RelE from Clostridia is the toxin of a bacterial toxin–antitoxin system, and the sequence studied here may represent one domain of it. Its binding site comprised an N-terminal strand and the adjoining helical surface, where hydrophobic and charged side chains lay together.

The target sequence was: MRWTVKWFPEAVDNLENLDKSERKKVLKAALKLETDPLRYGKPLGEKLGLDLVGLRKINIQRYRLIYLPKEETVFVAVVAVGKREGLRVYKTAAKRIAEYRELTNNELKKLAGLLK

The starting binder, a nanobody, was: EVQLVESGGGLVQPGGSLRLSCAASGFTFGVFAMSWVRQAPGKGLEWVATISSRGGSTYYVDSVKGRFTISRDNAKKSLYLQMNSLRAEDTAVYYCARSLSAGPGSNPLEDIDHRGQGTLVTVSS

Co-folded model of the target and the binder:
Amino acid sequence: MRWTVKWFPEAVDNLENLDKSERKKVLKAALKLETDPLRYGKPLGEKLGLDLVGLRKINIQRYRLIYLPKEETVFVAVVAVGKREGLRVYKTAAKRIAEYRELTNNELKKLAGLLK
Amino acid sequence: EVQLVESGGGLVQPGGSLRLSCAASGFTFGVFAMSWVRQAPGKGLEWVATISSRGGSTYYVDSVKGRFTISRDNAKKSLYLQMNSLRAEDTAVYYCARSLSAGPGSNPLEDIDHRGQGTLVTVSS
Repeated sequence: MRWTVKWFPEAVDNLENLDKSERKKVLKAALKLETDPLRYGKPLGEKLGLDLVGLRKINIQRYRLIYLPKEETVFVAVVAVGKREGLRVYKTAAKRIAEYRELTNNELKKLAGLLK
Repeated sequence: EVQLVESGGGLVQPGGSLRLSCAASGFTFGVFAMSWVRQAPGKGLEWVATISSRGGSTYYVDSVKGRFTISRDNAKKSLYLQMNSLRAEDTAVYYCARSLSAGPGSNPLEDIDHRGQGTLVTVSS
């Protein structure tokens, strides 16, 4: 089964701010989400004092790629990319998701698909 | 499934122009750098040009600088190559390619993970 992977616009901005070497590593990891996003990454939850339920992460050296899989539509949204520096990337992901959880599913899909 | 479909090749006289197009599907186009590569008859694959994911940076092999222009339209998921002042040495199959990175440095061909079927450009009198 092949999953459709889309990126939040802010996550694309995160990716573009990486240097060439780090960007390549993050993109390679993100491509694996097309095949097995529920197995490949690690789940996040209500740990660290943040609501990260439903989110998962991939570790890429010092970087974290935070994503939301939606099984019912075979869809993955990449929410954030950032260095593991304390809780910063997780706080960023929680903020982005909180804003979008107030949207309908249609509105969220449109935002996640802006870069198509 | 990643698909890259090239078009716009053909027979053209030296000094002429062609515009190649590439339609992309099956991936998030605006996240990847894109390249054109070519293969002349009896030769290996040669990198021609790369454009960054948002189009802000472009890179060219020296032999085409000033003559070729790479561009993209992320809304249409399309990549383009405008080829002006064509020469016999530009005769090749041209491939649209997805790149994991953009920029100078190491071998640009190593950054390519998918390419299309190609479109033939023949420059001849």

Residues were numbered sequentially along each chain, rather than by an antibody scheme. All structures and outcomes came from computational prediction, not from an assay. Each variant was built from the best design so far, with mutations only in the binder.

With phenylalanine 29 changed to tryptophan in CDR1, the binder was predicted to bind about as before. Phenylalanine had only grazed the target's Lys116, and tryptophan found no lasting contact, suggesting a peripheral position. The starting design was kept.

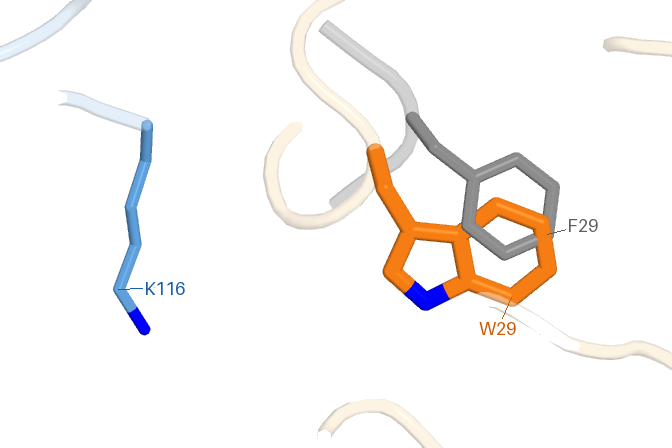
Phenylalanine 29 to tryptophan, with the old side chain gray, the new one orange and target Lys116 blue. Only one of the repeated predictions is pictured each time, with dashes for its possible hydrogen bonds; the text follows the consensus of the predictions, so the two can differ.

A variant combining serine 53 to asparagine in CDR2 with glycine 105 to proline in CDR3 was predicted to associate more readily, and was carried forward. Serine had hydrogen-bonded to the target's Glu16 and Arg23, whereas asparagine retained only Glu16. Elsewhere, binder Phe27 and Thr28 gained hydrogen bonds to target Lys6 and the Trp7 backbone, respectively, and binder Leu100 reached target Leu27. Position 105 made no steady contact in either form, although proline may have stiffened the loop. Neither mutation could be credited alone.

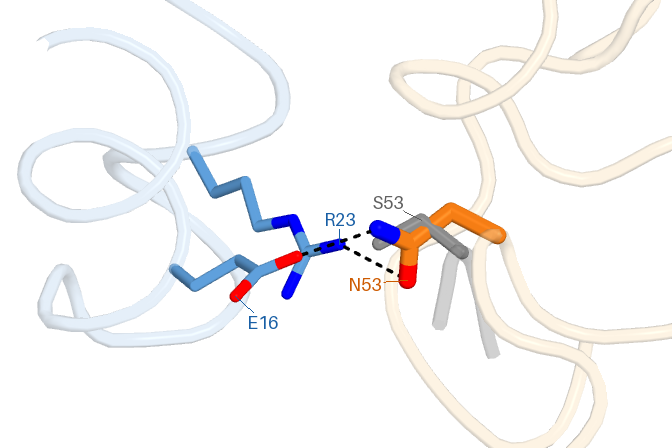
Serine 53 to asparagine, with target Glu16 and Arg23.

Mutating asparagine 53 to leucine and arginine 98 to glycine in CDR3 pushed predicted binding sharply downward. No reliable complex emerged, but the new side chains could supply neither the hydrogen bond to target Glu16 nor the salt bridge to target Glu34, a plausible cause.

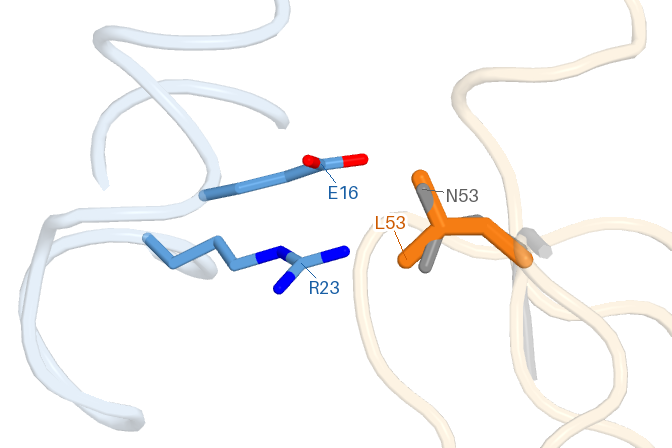
Asparagine 53 to leucine, overlaid on the earlier pose, with target Glu16 and Arg23.

Once phenylalanine 27 was changed to aspartate in CDR1 and alanine 102 to glutamine in CDR3, modelled binding was far looser, and the binder could not be placed with confidence. Phe27 had bonded to target Lys6 through its backbone, while Ala102 had rested against target Lys20 and Arg23. Aspartate may have disturbed CDR1, or glutamine crowded the helix.

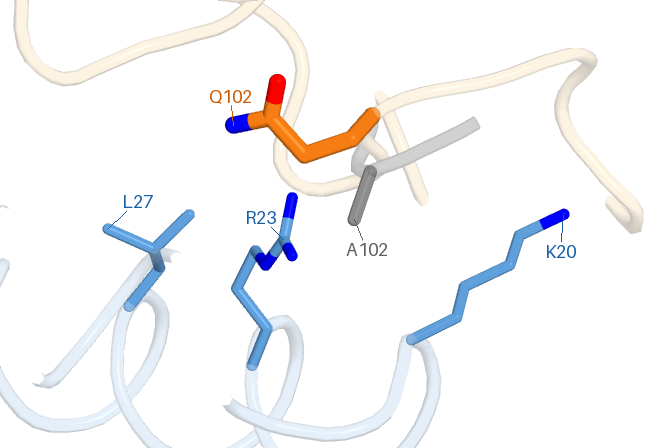
Alanine 102 to glutamine, with target Lys20, Arg23 and Leu27.

The CDR1 variant carrying glycine 26 to leucine and glycine 30 to leucine was expected to associate more readily, and became the best design so far. Leu26 merely brushed target Thr4, much as glycine had, but Leu30 packed against target Val12 where glycine had made no stable contact. This hydrophobic addition may have outweighed the loss of the binder's Phe27 backbone bond.

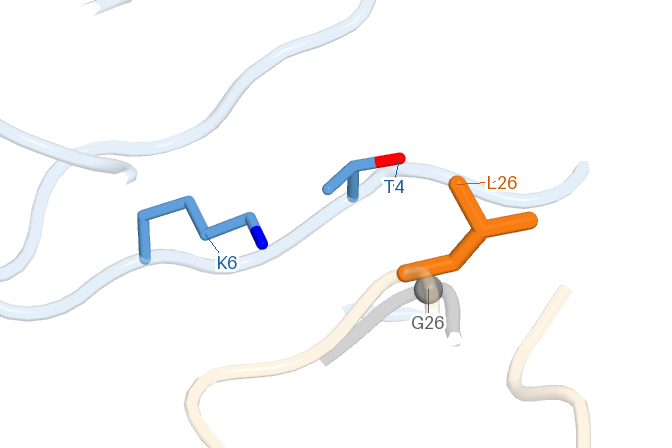
Glycine 26 to leucine, with target Thr4 and Lys6.

Returning leucine 26 to glycine while mutating alanine 102 to serine moved predicted binding downward. Position 26 remained marginal to target Thr4, whereas serine gave up alanine's packing against target Lys20 and Arg23, only skimming Lys20. A methyl group may have suited the aliphatic stems of these residues better than a hydroxyl-bearing one.

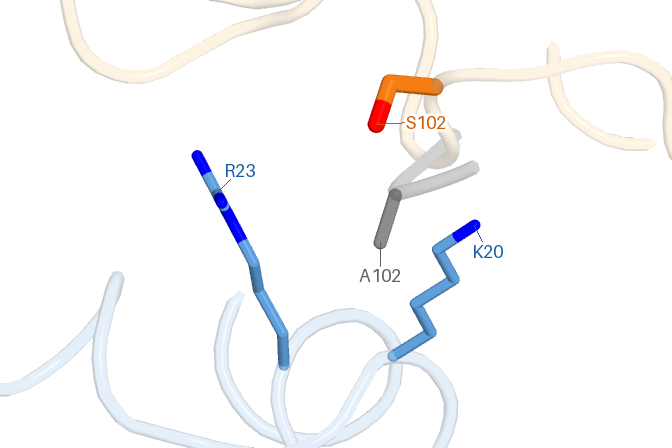
Alanine 102 to serine, with target Lys20 and Arg23.

With arginine 54 changed to threonine in CDR2, the binder was predicted to bind more loosely. Arginine had lain against target Glu16 and formed a salt bridge with it; the short, neutral threonine held no contact. Binder Ala102 also lost its packing, and new contacts from binder Val31 to target Val12, Leu15 and Leu27 apparently did not compensate.

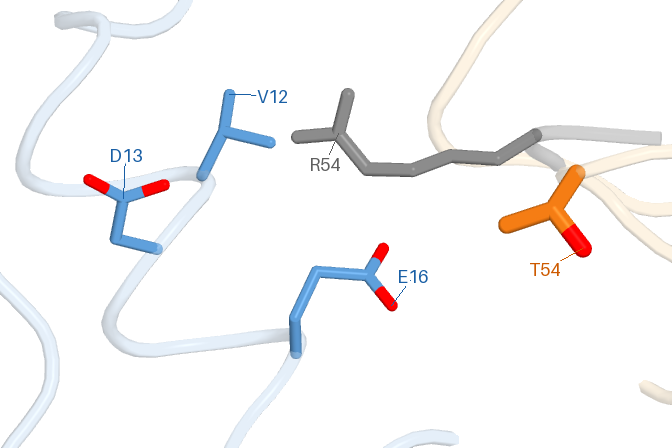
Arginine 54 to threonine, with target Val12, Asp13 and Glu16.

A variant pairing arginine 54 to lysine with alanine 102 to glycine was computed to associate less readily. Lysine preserved the contacts with target Glu16 and added a salt bridge to Asp13, but glycine left target Lys20 and scarcely reached Arg23. Amid other gains and losses, binder Thr28 lost its hydrogen bond. Positive charge at position 54 therefore seemed insufficient to preserve the interface.

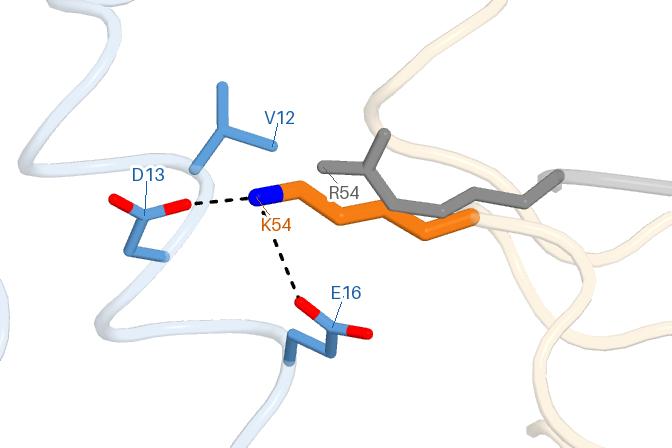
Arginine 54 to lysine, with target Val12, Asp13 and Glu16.

Mutating leucine 100 to isoleucine in CDR3 pushed predicted binding upward, and the change was retained. Isoleucine kept leucine's contacts with target Leu27, Lys28 and Leu31 and added Lys24. Since the two residues are isomers, branching nearer the backbone probably fitted this helical face better.

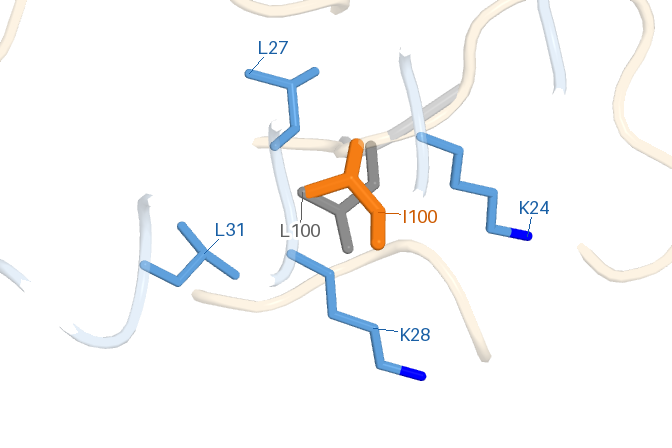
Leucine 100 to isoleucine, with target Lys24, Leu27, Lys28 and Leu31.

Once asparagine 53 was changed to glycine and isoleucine 100 to leucine, the binder was expected to bind far more loosely. Glycine lost the hydrogen bond to target Glu16, leucine lost target Lys24 and Leu27, and binder Ala102 no longer packed against the helix. The grip of both loops appeared to suffer.

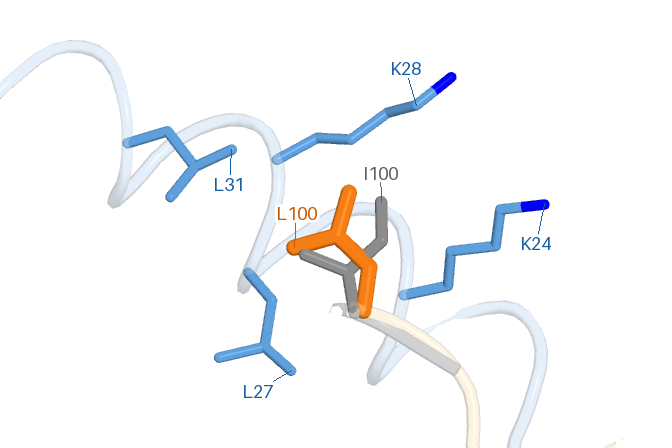
Isoleucine 100 to leucine in the Gly53 variant, with target Lys24, Leu27, Lys28 and Leu31.

The variant with asparagine 53 to serine and isoleucine 100 to leucine was predicted to associate far less readily than the best design so far. Serine only grazed target Glu16 and Arg23, despite having bonded to both in the starting design, and the same CDR3 contacts disappeared. The decline exceeded the earlier gain from isoleucine, suggesting that Asn53 also mattered in this background.

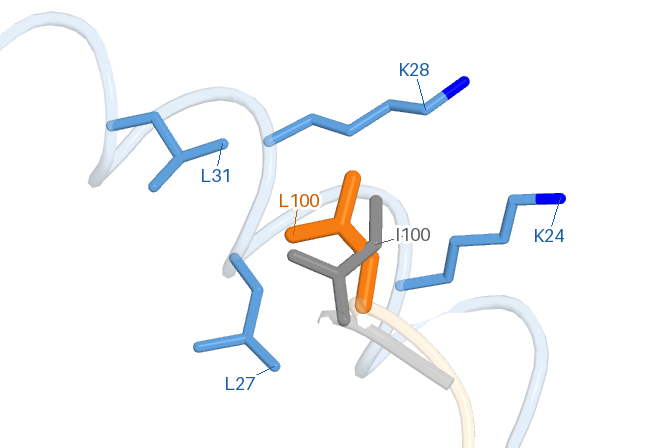
Isoleucine 100 to leucine in the Ser53 variant, with target Lys24, Leu27, Lys28 and Leu31.

Changing aspartate 111 to leucine in CDR3 drove computed binding steeply downward. The salt bridge to target Lys24 gave way to a glancing contact, and binder Ala102 lost its packing, so the charge pair may have helped to position the loop.

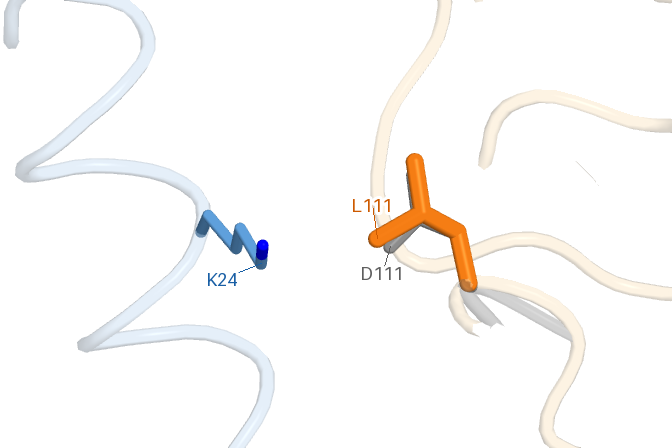
Aspartate 111 to leucine, with target Lys24.

With valine 31 mutated to tryptophan in CDR1, predicted binding was far looser. Valine had nestled against target Trp7, where an indole ring may have been too large, although no dependable pose was available to confirm this.

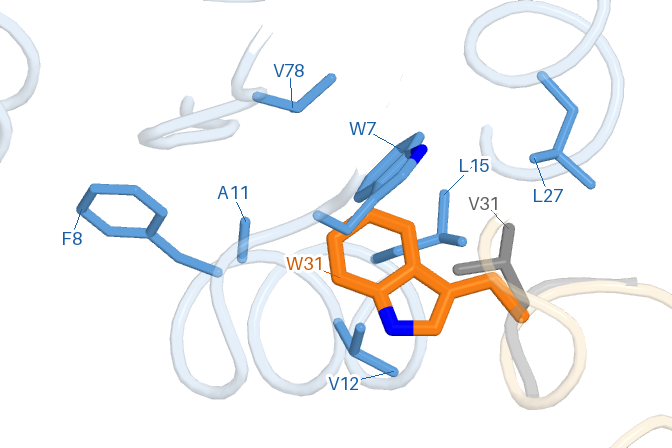
Valine 31 to tryptophan, overlaid on the earlier pose, with target residues including Trp7, Val12, Leu15 and Leu27.

Combining threonine 28 to valine in CDR1 with aspartate 113 to leucine in CDR3 gave a variant expected to associate far less readily. Valine packed against target Val5 and Trp7 but lacked a hydroxyl to bond with the Trp7 backbone. Leu113 removed a like-charge pairing with target Glu34 and still touched target Leu31, which binder Ile100 now lost. These losses may have outweighed any electrostatic relief, as well as a new salt bridge from binder Arg54 to target Asp13.

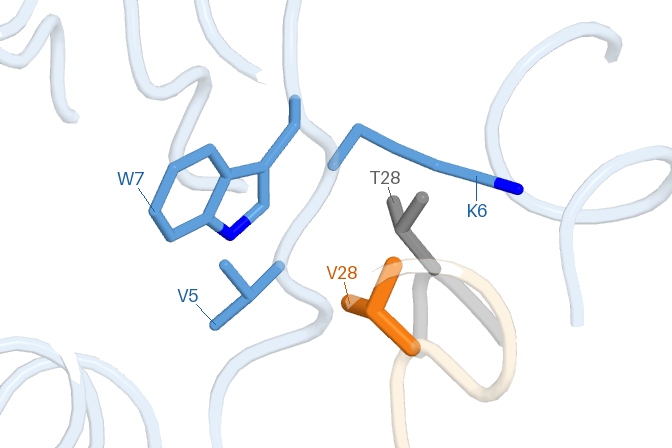
Threonine 28 to valine, with target Val5, Lys6 and Trp7.

Mutating leucine 30 to isoleucine and isoleucine 100 to tyrosine sent predicted binding far downward. Both positions kept their partners, and Ile30 added target Lys116, but the pose shifted. Binder Thr28 switched its hydrogen bond from the target's Trp7 backbone to that of Val5, while binder Arg98 lost target Glu34 and binder Ala102 lost target Lys20. Accommodating the larger tyrosine may have displaced the binder, though its effect was not isolated.

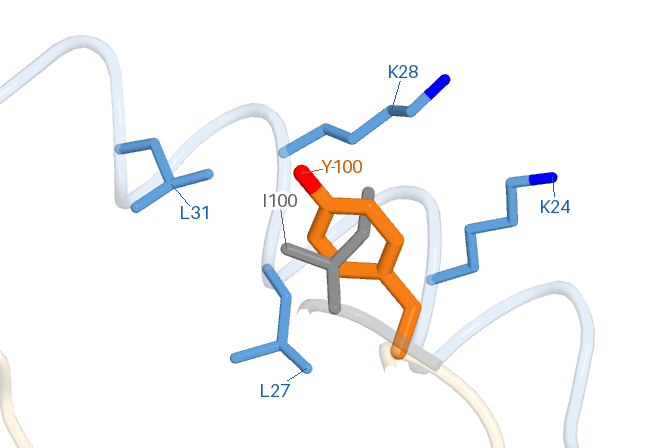
Isoleucine 100 to tyrosine, with target Lys24, Leu27, Lys28 and Leu31.

The best design overall carried Leu26, Leu30, Asn53, Ile100 and Pro105, and was predicted to bind far better than the starting nanobody.

Its sequence was: EVQLVESGGGLVQPGGSLRLSCAASLFTFLVFAMSWVRQAPGKGLEWVATISNRGGSTYYVDSVKGRFTISRDNAKKSLYLQMNSLRAEDTAVYYCARSISAGPPSNPLEDIDHRGQGTLVTVSS

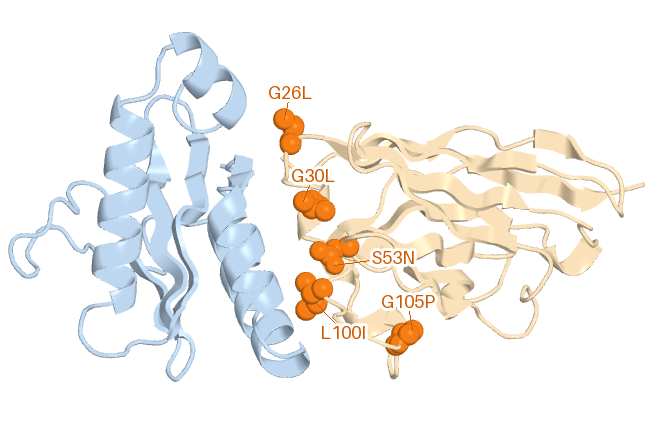
The final complex, with the target pale blue, the binder pale orange and side chains differing from the start as orange spheres.

Taken together, the predictions favored a closely fitted hydrophobic centre: binder Leu30 against target Val12, Val31 against Trp7, and Phe32 and Ile100 against Leu27 and Leu31, with the small Ala102 beside Lys20 and Arg23. Around it they favored hydrogen bonds from binder Thr28 to the target's Trp7 backbone and from Asn53 to Glu16, and salt bridges from binder Arg54, Arg98 and Asp111 to target Glu16, Glu34 and Lys24, respectively. They argued against trading these polar partners for nonpolar or shorter side chains, placing large aromatic residues at binder positions 31 or 100, or replacing Ala102. Single mutations supported the preferences for Val31, Arg54, Ile100 and Asp111; the others rested on paired mutations or modelled contacts and were less certain.